Editing a nanobody against a STAS/SEC14 domain-containing protein

This site on a STAS/SEC14 domain-containing protein from Cyanophyceae posed a mixed chemical problem. A helix offered nonpolar side chains to bury, while the neighbouring strands and loops carried polar and charged groups, which are costly to take out of water without a partner.

Target sequence: MIRLLSMDANNVIGVLIKGNVNPKDFELVTNFIRGVEENYEFLRIYVEIEGIEGFSLETIIKEFEFTLSQFHRFEKEAIVIDTKLIESLENMKDLLVAGVKVKCFPFEDRCQARCWILS

Starting nanobody (VHH): QWQLVESGGGLVQAGGSLRLSCTASGFTFSRYFTAWYRQTAGNEREWVAFILTNGFPVYAKSVKGRFTISRDNAKNTVYLQMNSLKPEDTAVYYCATYPLDSDDDDYDHWGQGTPVTVSS

Co-folded model of the target and the binder:
Amino acid sequence: MIRLLSMDANNVIGVLIKGNVNPKDFELVTNFIRGVEENYEFLRIYVEIEGIEGFSLETIIKEFEFTLSQFHRFEKEAIVIDTKLIESLENMKDLLVAGVKVKCFPFEDRCQARCWILS
Amino acid sequence: QWQLVESGGGLVQAGGSLRLSCTASGFTFSRYFTAWYRQTAGNEREWVAFILTNGFPVYAKSVKGRFTISRDNAKNTVYLQMNSLKPEDTAVYYCATYPLDSDDDDYDHWGQGTPVTVSS
């Protein structure tokens, strides 16, 4: 399941990824990015990943990051995920969009992540 | 319980205007992303516009400059002003809300749709 999240800036795309996702879930995100990118030279992405088994994480990150790479507009990405999965996510840095500043946060630091993506 | 009701559809000549309304009951639009979609027979739904919680509008390329999305929180209503209508705009128009709460297990909710026919 994919949902949009409210963010404090219009050039920041907030996304919740929860549990299993299907191809139509990504259409919501791509349509939103296409609409917003006409107003800004660069975009930022804030994503919360919740309720994901560790064995599914690589597939979800691969699909999400591939979707983002198609736009060539992103300068910063904040990823909020369960603390136990942060090391696994850091081992996947080759899947992350090149030229984007990426930082990972545990859910306990959600407020810090939201401040960081605005800075 | 909540409900979305679209209204304002109808028959209009090309070059004309219509204003669609989407009124919510059981919840408030101020905490939700709201969107308009449209669908022609035999085709998938096409996104038309989003309105962010702060009122910022976002448009599909095919309607930018002709359509205006807005909200009136006091009336719990989102509008789609459609100007310079073309026969290609003929469709059933749906409004939808997108929940913002990460703890919420609800999915997208859709209205029943309002038909728009643009004659040449």

Numbering runs sequentially along each chain rather than by an antibody scheme, and residues belong to the binder unless labelled as the target's. At the start, CDR2 and framework Trp47 covered the helix around target Phe32 and Gly35, while CDR3 lay by target Arg3 and Ser6. However reasonable they look, all structures and binding effects here were computed, not measured.

1. Asp101Ser, in CDR3, was expected to weaken the complex relative to the starting design. Asp101 had only grazed target Arg3, and the variant could not be placed reliably, so the contacts did not explain the loss.

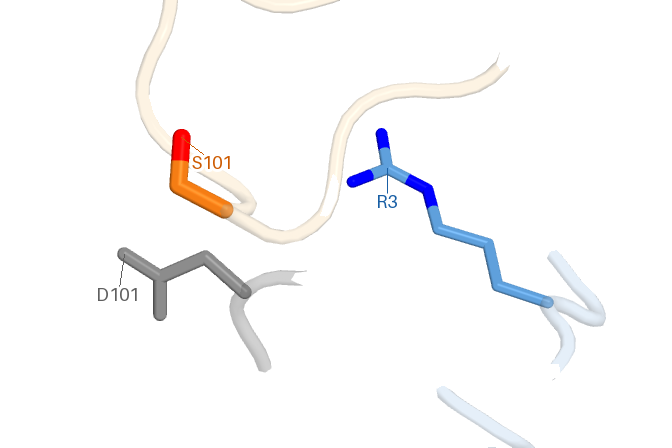
Asp101Ser near target Arg3, with the old side chain gray, the new one orange and target residues blue. Throughout, dashed lines are the polar contacts of just the one model drawn; the text follows the consensus of the predictions, so the two can differ.

2. The Leu100Gln variant, built from the starting design, was predicted to be a far stronger binder. In CDR3, leucine had rested against target Ser6, whereas glutamine hydrogen-bonded to it, and an amide probably suited that polar loop residue better. Phe33 and Phe56 also gained packing on the helix, although some contacts elsewhere were lost. This became the running best.

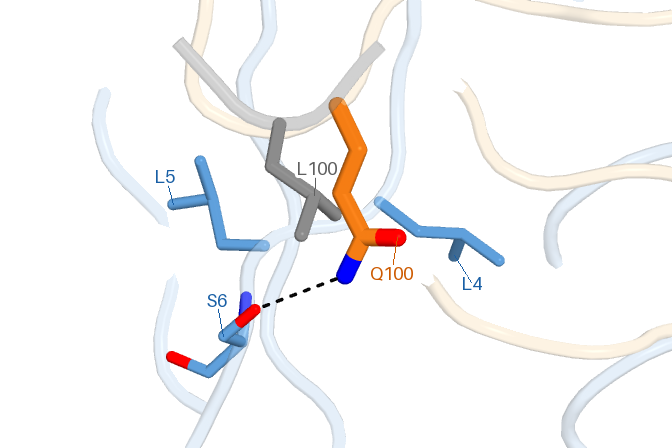
Leu100Gln with target Leu4, Leu5 and Ser6.

3. Carrying Pro57Ala, the binder improved in modelled binding and became the running best. The CDR2 proline had made no steady contact, and alanine only brushed target Asn39. However, Asp101 gained a backbone-to-backbone hydrogen bond with target Leu4, and Lys64 engaged target Glu38. Removing the rigid ring may have let the binder settle differently.

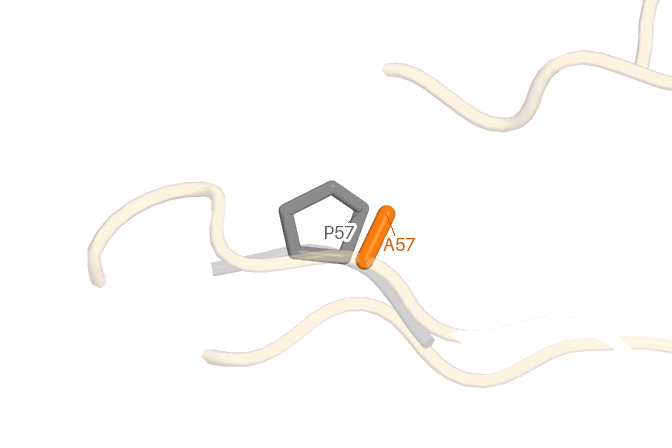
Pro57Ala, with no target residue close enough to draw.

4. With Phe33Leu + Phe56Pro + Asp101Glu + Ser102Glu, binding was predicted to be far poorer. Position 33 lost target Leu28, position 56 lost target Phe32 and Val36, and position 101 gave up its hydrogen bonds to target Leu4 and Ser6. Glu102 formed a salt bridge with target Arg110 but sat near the like charges of target Glu48 and Glu50. No single edit could be blamed.

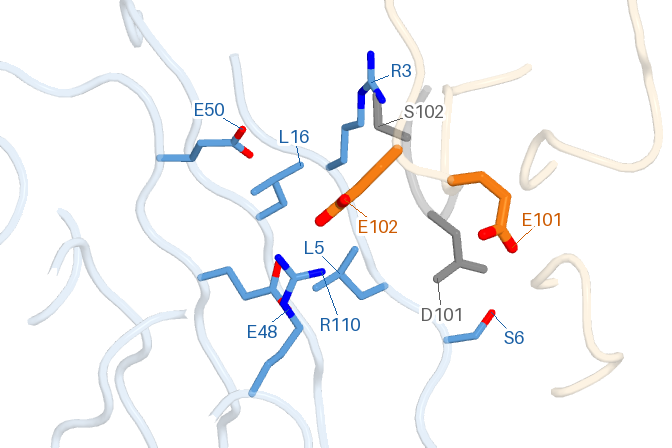
Asp101Glu + Ser102Glu with target Arg3, Ser6, Glu48, Glu50 and Arg110.

5. Tyr59Gln + Tyr98Leu + Pro99Tyr + Ser102Trp was expected to weaken the complex greatly. Trp102 gained packing on target Met1 and Lys18, but positions 98 and 99 now only skimmed target Leu28 and Arg3. Asp101 also lost its backbone bond to target Leu4, suggesting that CDR3 was less well seated.

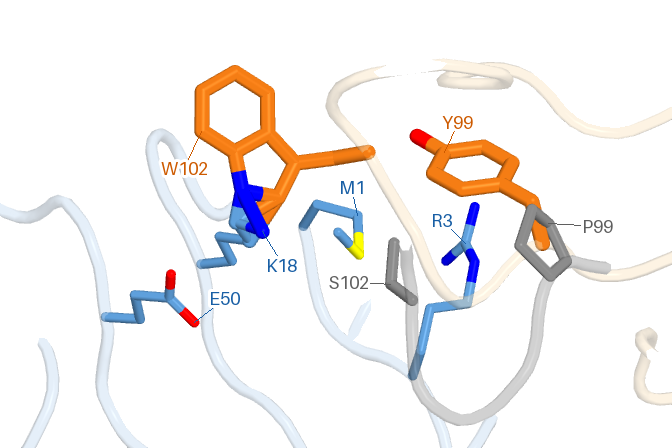
Ser102Trp + Pro99Tyr with target Met1, Arg3, Lys18 and Glu50, the old binder overlaid on the new pose.

6. The Val58Ile variant, built from the running best, was computed to be the weaker binder. Both CDR2 side chains packed against target Phe32, Gly35 and Val36, but nearby Phe56 lost target Val36. Glycine lets a partner approach a helix closely, and the extra methyl group may have crowded that fit.

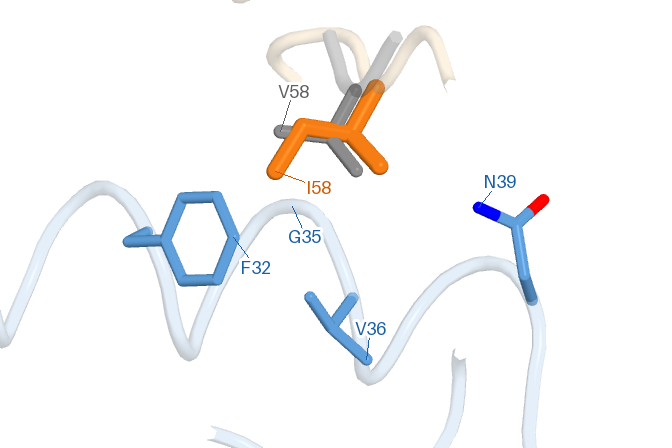
Val58Ile with target Phe32, Gly35, Val36 and Asn39.

7. Carrying Phe56Trp + Val58Met + Tyr98Trp + Asp104Glu, the binder was severely impaired in predicted binding. Met58 and Trp98 kept their predecessors' partners, and Glu104 gained a backbone hydrogen bond with target Arg3. Yet Trp56 lost target Phe32 and Val36, and Lys64 lost target Glu38. The combined bulk possibly fitted the helix poorly.

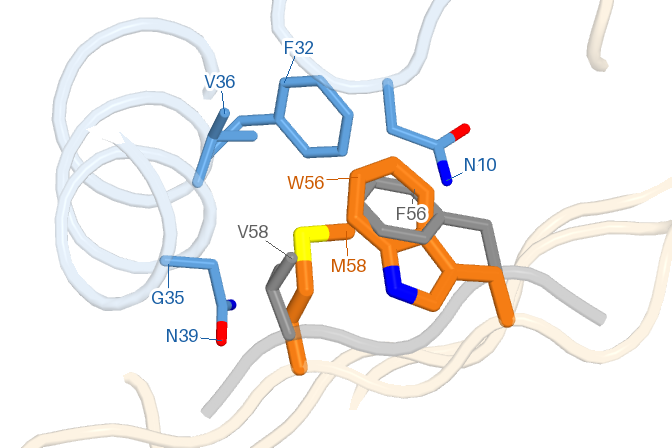
Val58Met + Phe56Trp with target Asn10, Phe32, Gly35 and Val36.

8. With Tyr98Phe, binding was predicted to be comparable, and the running best stood. Either ring lay against target Leu28, so the hydroxyl at this CDR3 position seemed dispensable.

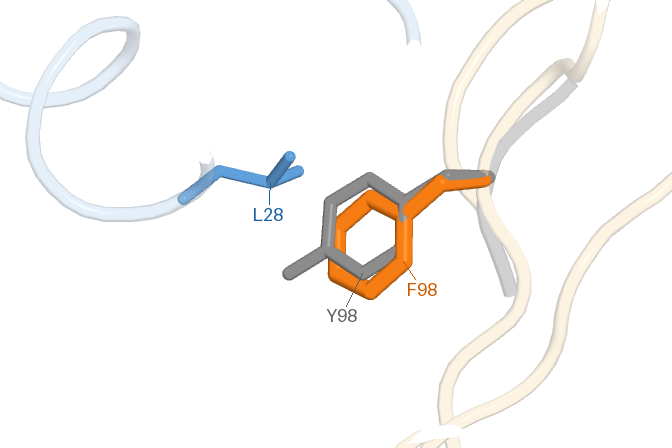
Tyr98Phe with target Leu28.

9. Phe50His + Leu52Lys + Phe56Pro + Tyr107Asn was expected to weaken the complex sharply. Phe50, Leu52 and Phe56 had clustered around target Phe32, while Tyr107 had no steady partner. The variant had no trustworthy pose. Dismantling the nonpolar CDR2 patch was a plausible cause, though the edits were not separated.

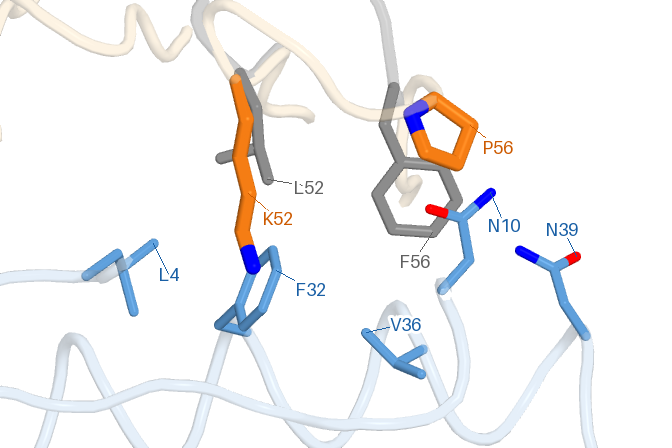
Leu52Lys + Phe56Pro with target Leu4, Asn10, Phe32 and Val36, the variant overlaid on the earlier design's pose.

10. The Arg31Lys variant was modelled as neither stronger nor weaker than the running best, and was not kept. The swap preserved the charge at a CDR1 position where neither residue held on to the target.

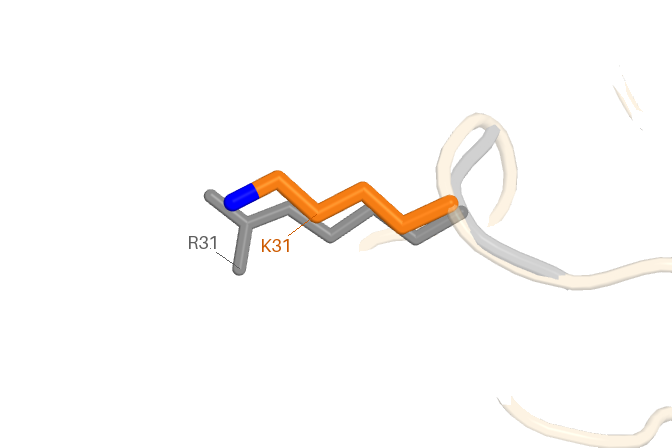
Arg31Lys, with no target residue within drawing range.

11. Carrying Thr28Ile + Thr34Ala + Tyr98Phe + Tyr107Asp, the binder improved in predicted binding and became the running best. Phe98 kept the packing on target Leu28, while CDR1 positions 28 and 34 and CDR3 position 107 made no lasting contact before or after. Tyr98Phe alone had been neutral, which pointed to the other edits or the combination, but the contacts offered no explanation.

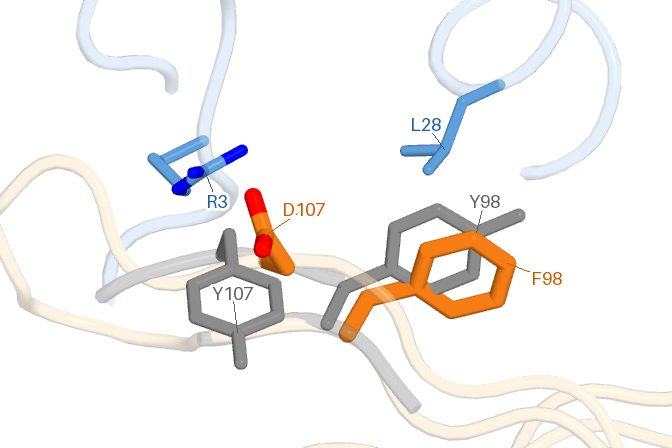
Tyr98Phe + Tyr107Asp with target Arg3 and Leu28.

12. With Asp105Asn, binding was expected to be comparable, and the edit was not carried forward. Both residues merely grazed target Arg3, so this CDR3 charge apparently mattered little.

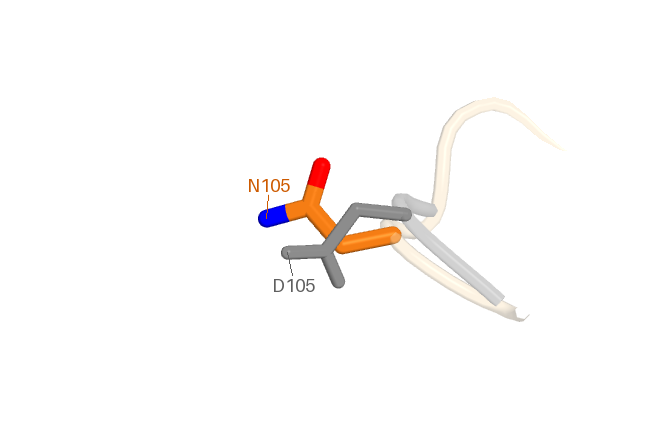
Asp105Asn, with no target residue near enough to show.

13. Phe56Ser was expected to weaken the complex greatly. The ring had lain against target Asn10 and Val36, whereas serine made no steady contact. Lys64 also traded its hydrogen bonds to target Glu38 and Asn39 for a salt bridge with that glutamate. A small polar side chain presumably could not cover the surface between loop and helix.

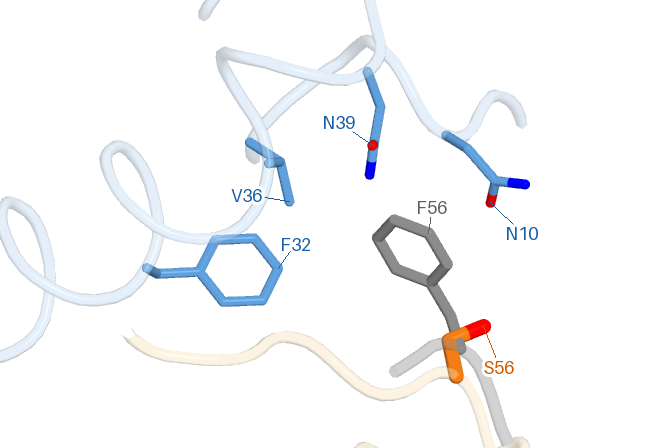
Phe56Ser with target Asn10, Phe32, Val36 and Asn39.

14. The Ala57Leu variant, built from the running best, was predicted to be the weaker binder. Alanine's light touch on target Asn39 disappeared, Lys64 lost target Glu38, and Phe98 lost target Leu28. Since alanine outdid both proline and leucine, this position seemed to prefer a small residue, probably for indirect reasons.

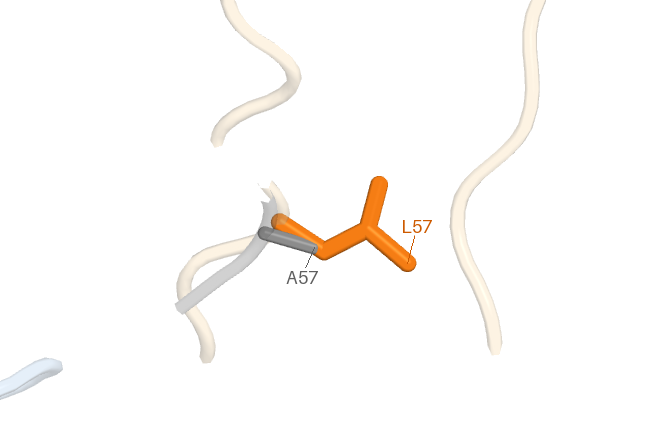
Ala57Leu, with no target residue close enough to appear.

15. Carrying Val58Ala + Tyr59Trp + Ser102Arg + Asp103Gly, the binder was impaired in computed binding. Arg102 formed salt bridges with target Glu48 and Glu50, though close to the positive target Arg110. Meanwhile, Ala58 lost target Phe32 and Val36, Gly103 lost the backbone hydrogen bond with target Lys18, and Trp59 hardly reached the helix. The new charge pairs apparently did not cover the losses.

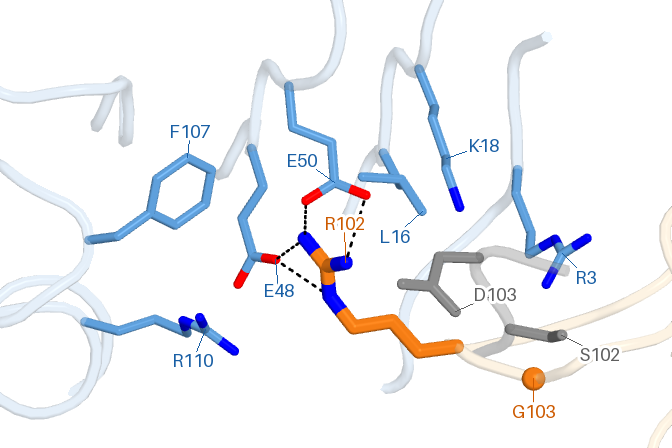
Ser102Arg + Asp103Gly with target Leu16, Lys18, Glu48, Glu50 and Arg110.

16. With Gln100Glu, binding was predicted to be far poorer. Glutamate still hydrogen-bonded to target Ser6, so that bond alone did not explain glutamine's advantage. Elsewhere, Phe33 lost target Leu28 and Phe56 lost target Val36. Partly burying a charge, in an already acidic CDR3, may have been the cost.

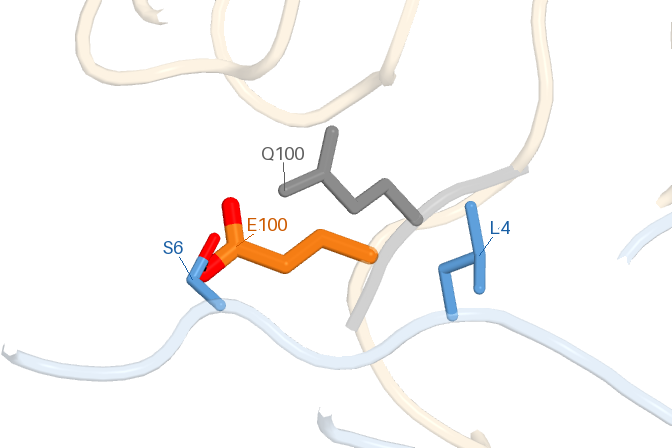
Gln100Glu with target Leu4 and Ser6.

17. Val58Ala on its own was expected to weaken the complex greatly. Alanine kept target Gly35 but lost target Phe32 and Val36, and Phe50 and Lys64 also lost helix contacts. Alanine thus looked too small where isoleucine had looked too large. The milder loss in trial 15 suggested that the accompanying edits had together compensated in part.

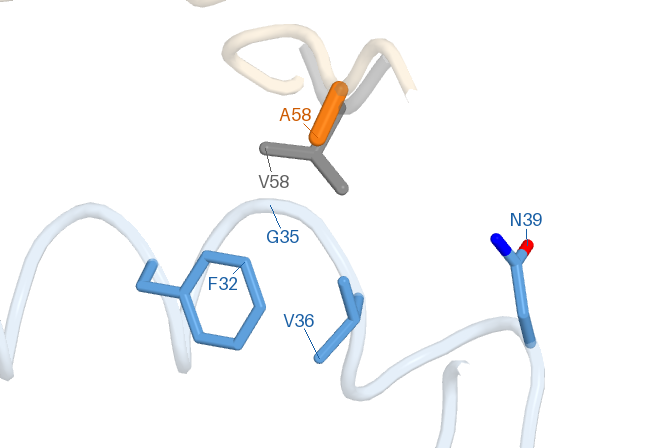
Val58Ala with target Phe32, Gly35, Val36 and Asn39.

18. The Phe50Tyr + Pro99Asp + Asp101Phe + Asp103Ser variant was modelled as a far weaker binder than the running best. The pose shifted: position 50 left target Asn31 and Phe32 for target Arg3, Leu4 and Leu28, and Trp47 left target Asn31 and Gly35. Phe101 lacked aspartate's hydrogen bonds to target Leu4 and Ser6, although Ser103 gained one to target Glu50. The rearrangement could not be traced to any one edit.

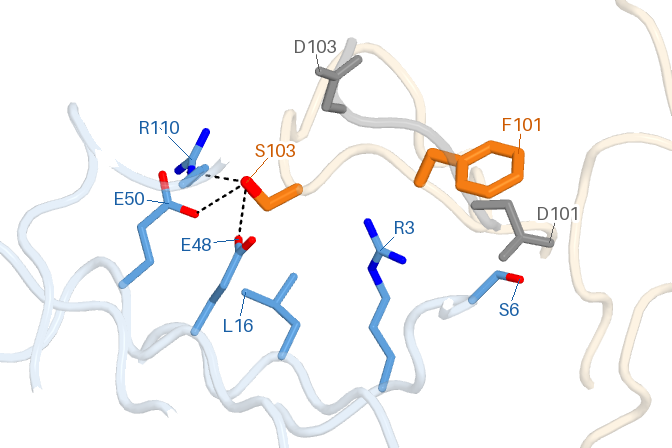
Asp103Ser + Asp101Phe with target Arg3, Ser6, Leu16 and Glu50, the old binder overlaid on the new pose.

The overall best was the design from trial 11, carrying Thr28Ile + Thr34Ala + Pro57Ala + Tyr98Phe + Leu100Gln + Tyr107Asp. It was predicted to bind far better than the start, with a confidently modelled interface.

Final sequence: QWQLVESGGGLVQAGGSLRLSCTASGFIFSRYFAAWYRQTAGNEREWVAFILTNGFAVYAKSVKGRFTISRDNAKNTVYLQMNSLKPEDTAVYYCATFPQDSDDDDDDHWGQGTPVTVSS

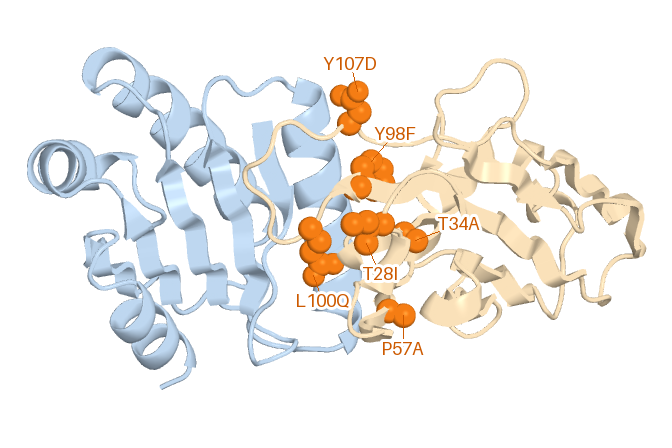
The whole final complex, with the target pale blue, the binder pale orange and side chains that differ from the start as orange spheres.

On the target helix, the predictions favored closely fitted nonpolar side chains. The clearest cases were Val58 against target Phe32, Gly35 and Val36, and Phe56 between target Asn10 and Val36, with a small alanine at 57. Phe33, Trp47, Phe50 and Leu52 completed that surface, though none was edited alone, and either phenylalanine or tyrosine served at 98 against target Leu28. Framework Lys64 held target Glu38 and Asn39.

Along the target's strand and loop, the predictions favored hydrogen bonding: a neutral glutamine at 100 facing target Ser6, and an aspartate at 101 engaging target Ser6 and, through its backbone, target Leu4. They argued against leucine or a negative charge at 100, serine at 56 or 101, proline or bulk at 57, and either shrinking or enlarging Val58. New salt bridges did not rescue predicted binding in any variant that also gave up packing on the helix.